Student: The target is a small ubiquitin-related modifier from Chlorophyta. The site spans a strand and a helix, with oily side chains lying among charged ones. How can a nanobody suit both kinds of chemistry?

The target sequence is: MGENKPETKQEQKGGETINIKVKDQDSNEVHFRVKTTTKFDKIMSAFCEKRGIDKQLTRFIFDGHRLRPDQTPQEVDMEEGDSIDMMLEQVGGSFKL

The starting nanobody is: QVQLVESGGGLVQPGGSLRLSCAASGFTDENSSDNWVRQPPGKGLEWVSDISIRDGTITYVDSVEGRFTIIRDNDKKMVYLQMTSLKTEDTAVYYCAKDKRYEDFSIIIHEGQGTQVTVSS

Backbone model:
């Protein structure tokens, strides 16, 4: 436990905050600034609240894979500027005009 | 209705300076910050700087720290970005924006139309 070792914050850079966007099917974008440890559940909920969409009617795709609410940008290797695609679930009669 | 109008962009040589302005109307507040974001040619948006409305805390992306200064004038409802020591990599459309902040993330809720900054010899 070195003395004069004031938690030198080396290593952990500010790189843990990234800017990402979520695009809907009309290519409208919502921009987020998130920590790479932020769970997608929070991001998805905020997106749906802003759009007035029921979160249960949506799915979010990154790099060909559906994101789960308990995942984080770090776990899926998201980088600065990456985009998530939001799509409406296949709903037949649930989707309202 | 919130409106944000940017101005002050232009063509400038490397090493030069510009001051961008953002006129805001239709006030909103609480957990918002005033932000500058930019979009370089052919790239996605990059966050540049913000200043918290609640406590005035300022942050910058590393690549502009020491060169850019964000300034808010509450009396005039203006936010500025003073840019100095400009580099060609700073070429972008610059937008001012308001966000809503949560504990560990924020979301852009309003943004302007943008002002072009071109740094070229």
């Amino acid at each position: 436990m070195g003395e004069n070792k004031p938690e030198t914050k080396q290593e952990q850079k500010g790189g843990e905050t990234i800017n990402i966007k979520v695009k809907d099917q009309d290519s409208n974008e919502v921009h987020f600034r998130v920590k790479t440890t932020t769970k997608f559940d929070k991001i998805m909920s905020a997106f749906c609240e802003k759009r007035g969409i029921d979160k249960q009617l949506t799915r979010f795709i990154f790099d060909g894979h559906r994101l789960r609410p308990d995942q984080t940008p770090q776990e899926v290797d998201m980088e600065e500027g990456d985009s998530i695609d939001m799509m409406l679930e296949q709903v037949g009669g649930s989707f309202k005009l | 209705q919130v409106q944000l109008v940017e101005s002050g962009g232009g063509l400038v040589q490397p090493g030069g300076s510009l001051r961008l302005s953002c006129a805001a109307s239709g006030f909103t507040d609480e957990n918002s910050s005033d932000n500058w974001v930019r979009q370089p040619p052919g790239k996605g948006l990059e966050w540049v700087s913000d200043i918290s409305i609640r406590d005035g805390t300022i942050t910058y992306v590393d690549s502009v720290e020491g060169r850019f200064t964000i300034i808010r004038d509450n009396d005039k409802k203006m936010v500025y970005l003073q840019m100095t020591s400009l580099k060609t990599e700073d070429t972008a459309v610059y937008y001012c924006a308001k966000d809503k902040r949560y504990e560990d993330f924020s979301i852009i809720i309003h943004e302007g139309q943008g002002t072009q900054v071109t740094v070229s010899s």

Tutor: We can compare single replacements, each against the current lead, meaning the best design so far. Every structure and outcome here comes from a computer prediction of the interface, with no laboratory measurement behind it. Numbering runs sequentially along each chain and follows no antibody scheme.

Student: Binder R101 sits near the target's R33, which is also positive. What does R101K do?

Tutor: It is predicted to be harmless, with no real gain, so R101 stays. Lysine leaves a positive charge beside R33, which probably explains the tie.

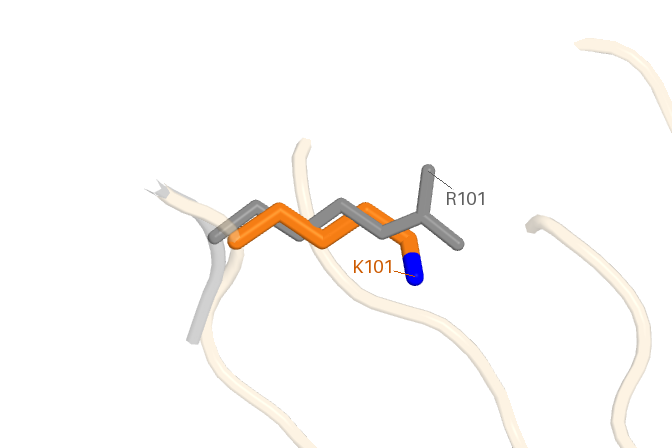
R101K is shown with the old side chain gray and the new one orange; target residues, blue in close-ups, are too distant to appear here. Dashes in these pictures mark polar contacts in a single prediction; the discussion ignores those that don't recur across predictions.

Student: Binder Y102 only grazes A46 and E49 on the target's helix. What about Y102T?

Tutor: That is predicted to be harmful. Threonine makes no consistent contact. Elsewhere, some packing appears, but binder F105 loses target T38, and binder I107 loses target V30 and K50. Tyrosine may help shape the binding loop.

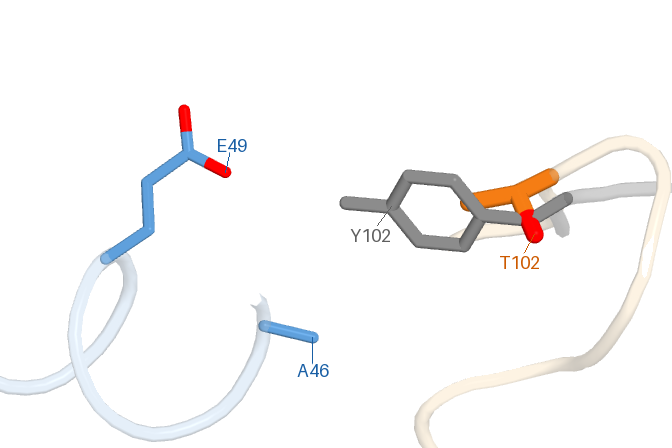
Y102T is shown with target A46 and E49.

Student: Binder D104 rests against target K35, makes a backbone hydrogen bond to T38 and forms a salt bridge with K42. How does D104N fare?

Tutor: This variant is predicted to be harmless, and the current lead stands. Asparagine gives up the salt bridge but keeps the T38 bond, touches K35 and T38, and pairs backbones with K35. Binder K100 also gains a salt bridge to target E49. The charge at 104 seems dispensable, perhaps because these contacts compensate.

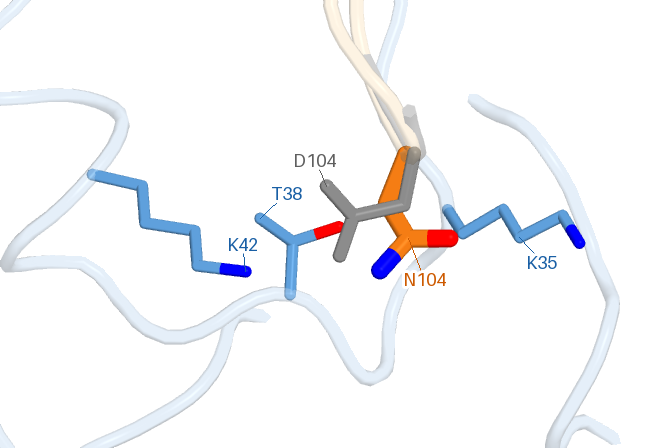
D104N appears beside target K35, T38 and K42.

Student: Binder S106 shares a backbone hydrogen bond with R33 in the target's strand. What happens with S106W?

Tutor: The prediction is a harmless replacement, which is not kept. Tryptophan preserves the bond and lies against R33, while the pose shifts and its neighbours lose some packing. A bond between backbones can plausibly tolerate very different side chains.

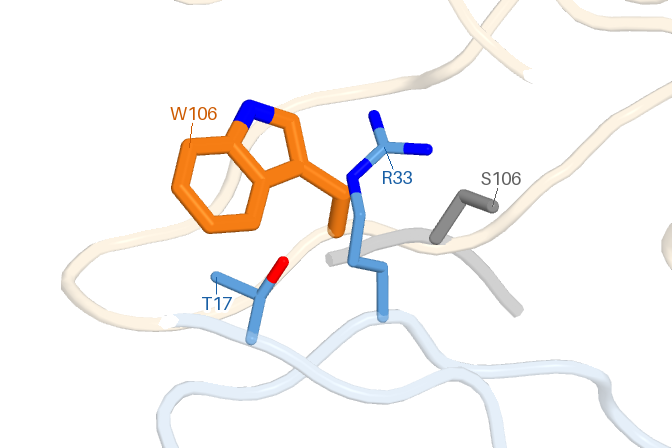
S106W is drawn with target T17 and R33.

Student: Binder I107 nestles between target V30 and F32 on the strand and A46 and K50 on the helix. What about I107S?

Tutor: It is predicted to be very harmful. No reliable bound arrangement emerges. Small, polar serine probably cannot fill this largely oily groove.

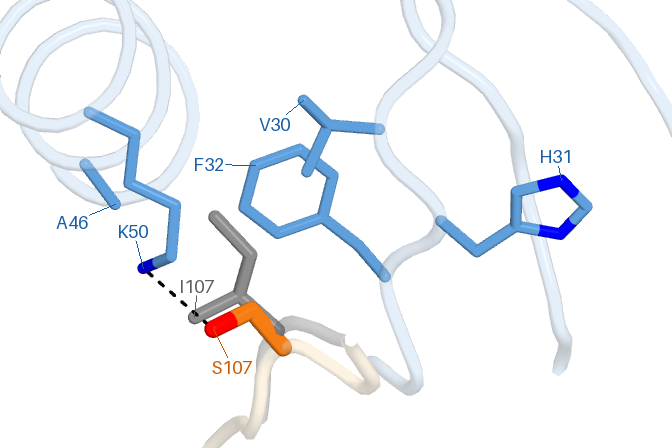
I107S is shown with target V30, H31, F32, A46 and K50.

Student: Back at binder D104, beside target K35, T38 and K42, what does D104W do?

Tutor: The predicted effect is harmful. Tryptophan keeps the T38 bond and leans on K42 without a salt bridge, while binder F105 and I107 lose some packing. Since uncharged asparagine is tolerated, bulk is the likelier problem.

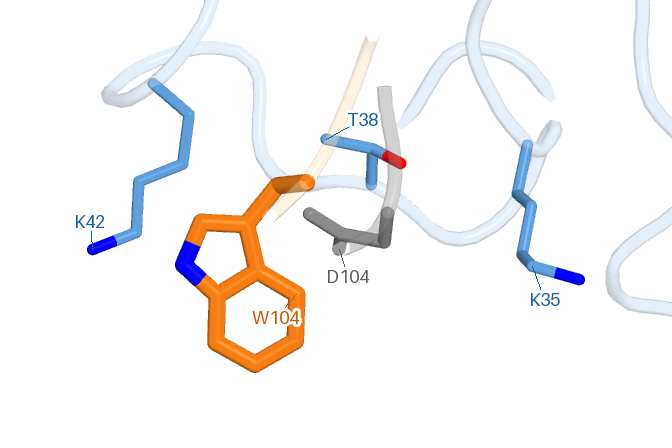
D104W appears with target K35, T38 and K42.

Student: Binder F105 touches target F32, V34, T38, K42 and A46. How does F105A compare?

Tutor: It is predicted to be severely harmful, and the nanobody can no longer be placed with confidence. Alanine's methyl group presumably leaves empty the space that the ring fills between strand and helix.

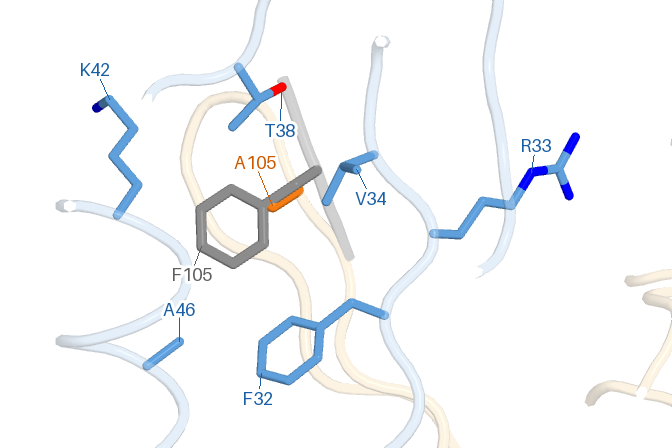
F105A is drawn with target F32, R33, V34, T38, K42 and A46.

Student: Binder I109 makes a backbone hydrogen bond to target K50. What about I109L?

Tutor: This is predicted to be helpful, and the variant becomes the current lead. Leucine packs against K50 in place of that bond. Its branch lies farther from the backbone, which may help it reach the hydrocarbon stem of the lysine.

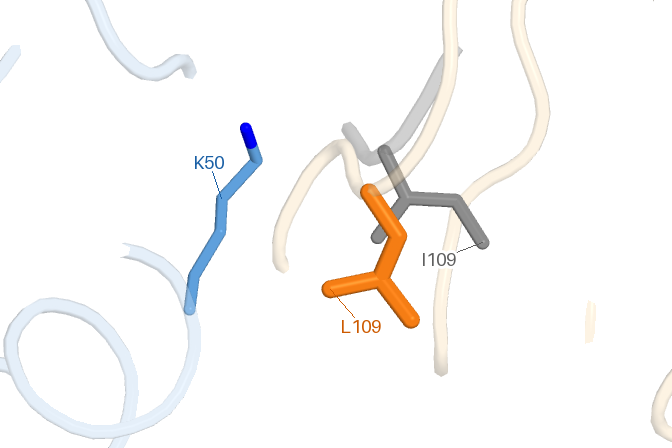
I109L is shown beside target K50.

Student: With L109 in place, what does F105V do where the binder's ring spans target F32, V34, T38, K42 and A46?

Tutor: Valine is predicted to be very harmful. It reaches only F32 and V34. Binder D104 loses its backbone bonds to target K35 and T38, although binder E103 gains a salt bridge with K42. Being oily is apparently not enough without the ring's size.

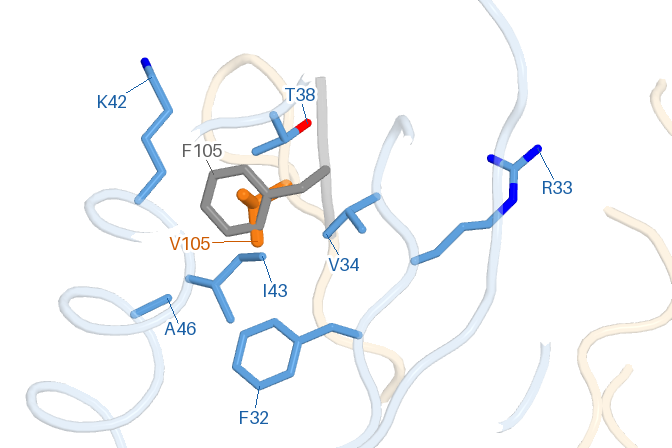
F105V appears among target F32, R33, V34, T38, K42, I43 and A46.

Student: Binder L109 now lies against target K50. What follows from L109A?

Tutor: A harmful effect is predicted, so leucine stays. Alanine has no lasting target contact, and binder D104 loses contacts with target K35 and T38, despite new ones from the nanobody's body. Alanine is probably too short to steady this end of the loop.

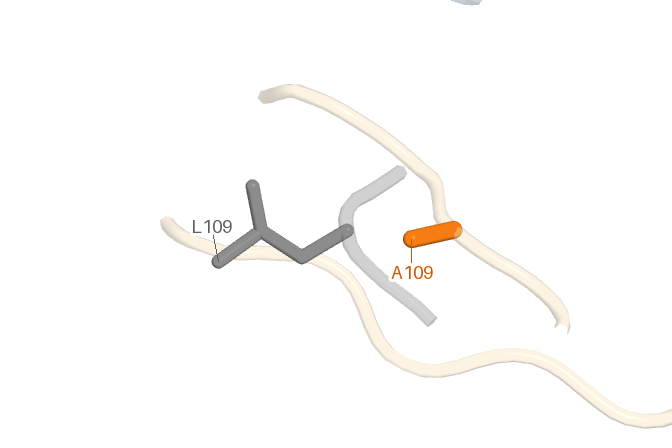
L109A is shown with the old binder laid onto the new pose and no target residue near enough to draw.

Student: In the current lead, binder Y102 just brushes target E49. What about Y102V?

Tutor: It is predicted to be strongly harmful. Valine finds no steady partner, and binder D104 loses its backbone bonds to target K35 and T38, while some contacts form elsewhere. Tyrosine's own faint contact does not explain so large an effect. Both valine and threonine branch next to the backbone, which might distort the loop.

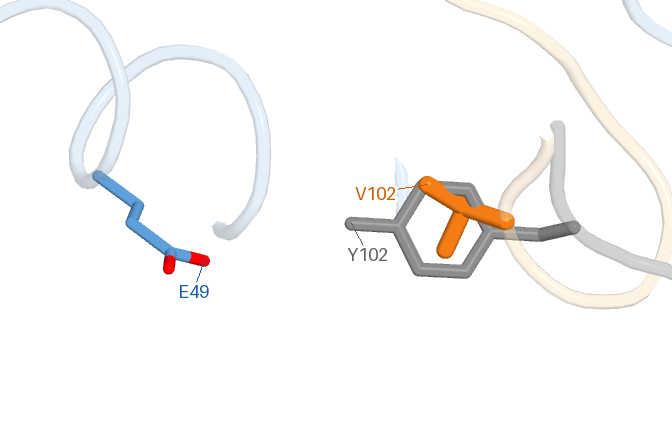
Y102V is drawn with target E49.

Student: Binder I108 pairs backbones with target H31 and also packs against it. How does I108L fare?

Tutor: Leucine is predicted to be helpful and joins L109 in the current lead. It keeps both H31 interactions and adds a backbone hydrogen bond to target K50. Its shape may let the loop settle more comfortably.

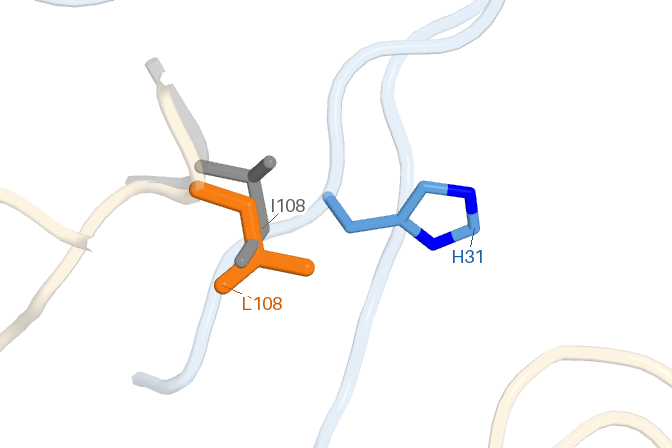
I108L appears beside target H31.

Student: What about I107H, where the binder's isoleucine meets target V30, F32, A46 and K50?

Tutor: That is predicted to be very harmful, with no trustworthy placement of the binder. Histidine is much larger than serine, so their shared failure suggests that this groove disfavors polar groups.

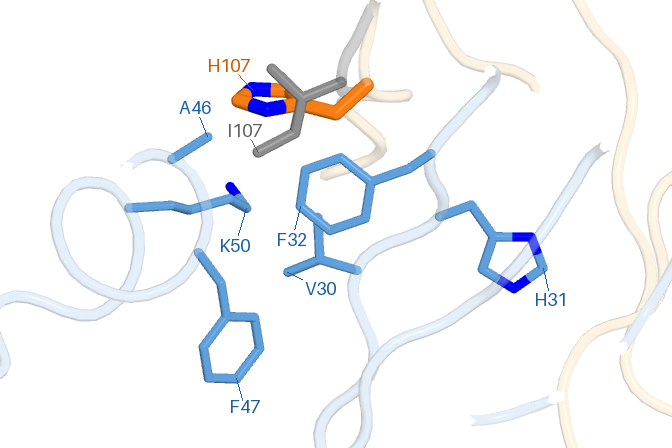
I107H is shown with target V30, H31, F32, A46, F47 and K50.

Student: Binder D104 now has packing and backbone bonds with target K35 and T38, plus its K42 salt bridge. What does D104Y do?

Tutor: This replacement is predicted to be harmful. Tyrosine retains the K35 and T38 contacts, but the salt bridge goes and binder F105 loses touch with T38. As with tryptophan, a large ring may crowd the neighbouring packing.

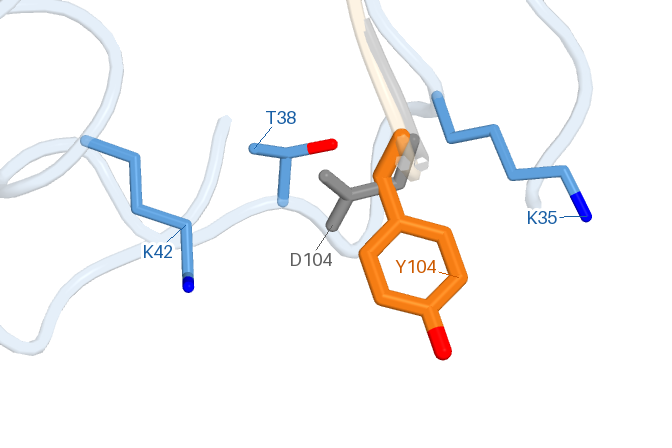
D104Y is drawn with target K35, T38 and K42.

Student: Binder F105 contacts target K42 as well as F32, V34, T38 and A46. What about F105D?

Tutor: The predicted result is severely harmful. The binder adopts a different pose, where aspartate touches and hydrogen-bonds to T38 and forms a salt bridge with K42. Those polar contacts apparently cannot replace burying a ring against F32 and V34.

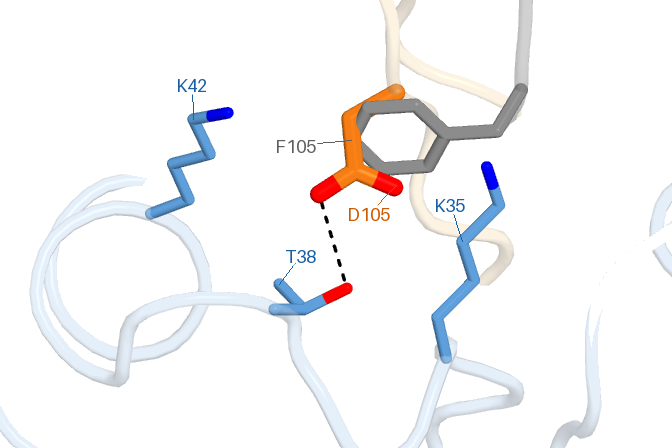
F105D is shown with target K35, T38 and K42, with the old binder laid onto the new pose.

Student: Binder L108 rests on target H31 and has backbone bonds to H31 and K50. What happens with L108P?

Tutor: Proline is predicted to be very harmful, and no convincing complex results. It lacks a backbone amide hydrogen and restricts the chain's shape, so it probably breaks the pairing with the target's strand.

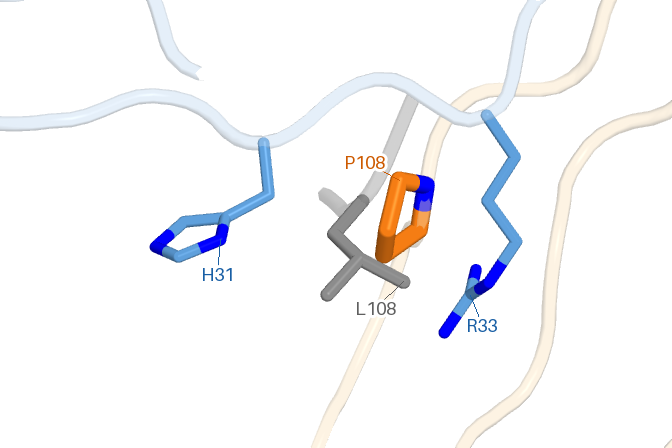
L108P appears with target H31 and R33.

Student: How does I107M compare with the binder's isoleucine against target V30, F32, A46 and K50?

Tutor: It is predicted to be helpful and enters the current lead. Methionine touches the same residues. Binder F105 now reaches target I43, binder Y102 rests on A46, and binder K100 forms a salt bridge with E49, though binder L108 loses its K50 bond. A flexible, nonpolar chain may fit the groove while letting its neighbours approach the helix.

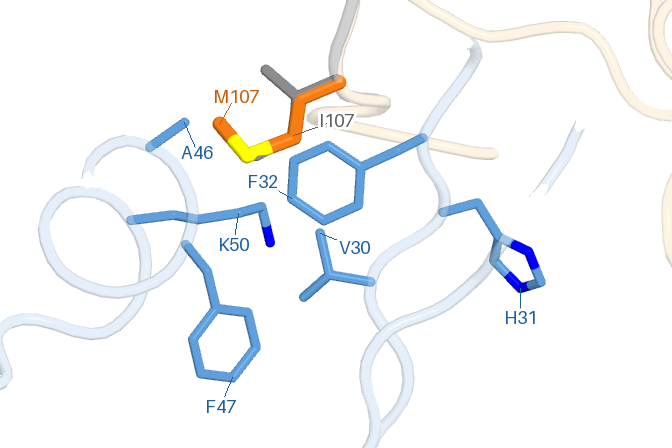
I107M is drawn with target V30, H31, F32, A46, F47 and K50.

Student: Which design comes out best overall?

Tutor: The one carrying I107M, I108L and I109L. Its interface is confidently modelled and is predicted to be far better than the starting one.

Its sequence is: QVQLVESGGGLVQPGGSLRLSCAASGFTDENSSDNWVRQPPGKGLEWVSDISIRDGTITYVDSVEGRFTIIRDNDKKMVYLQMTSLKTEDTAVYYCAKDKRYEDFSMLLHEGQGTQVTVSS

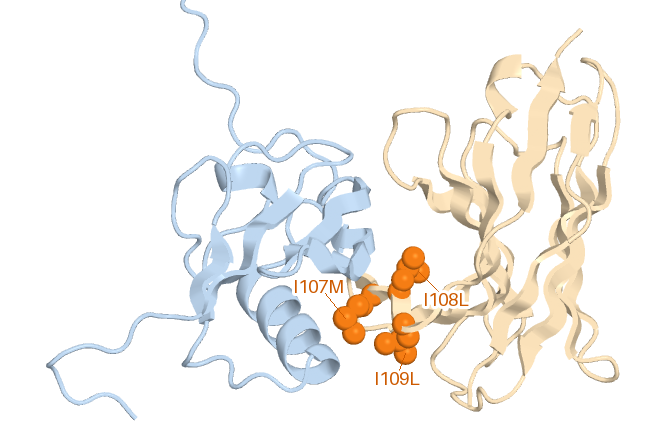
The whole final complex shows the target in pale blue and the binder in pale orange, with side chains that differ from the start as orange spheres.

Student: So what does this target want from a binder?

Tutor: The predictions favor a loop that pairs with the target's strand and fills the oily groove between strand and helix. Binder positions 105 and 107 carry that packing, with phenylalanine preferred at 105 and methionine ahead of isoleucine at 107. The backbones of binder 106 and 108 pair with target R33 and H31. Leucine is favored at 108, and also at 109, where it meets target K50.

Around this core, the predictions favor keeping tyrosine at binder 102 and a compact polar residue, aspartate or asparagine, at 104. Lysine at 101 and tryptophan at 106 are tolerated. They argue against small or polar side chains at 105 and 107, proline at 108, large rings at 104, alanine at 109, and threonine or valine at 102.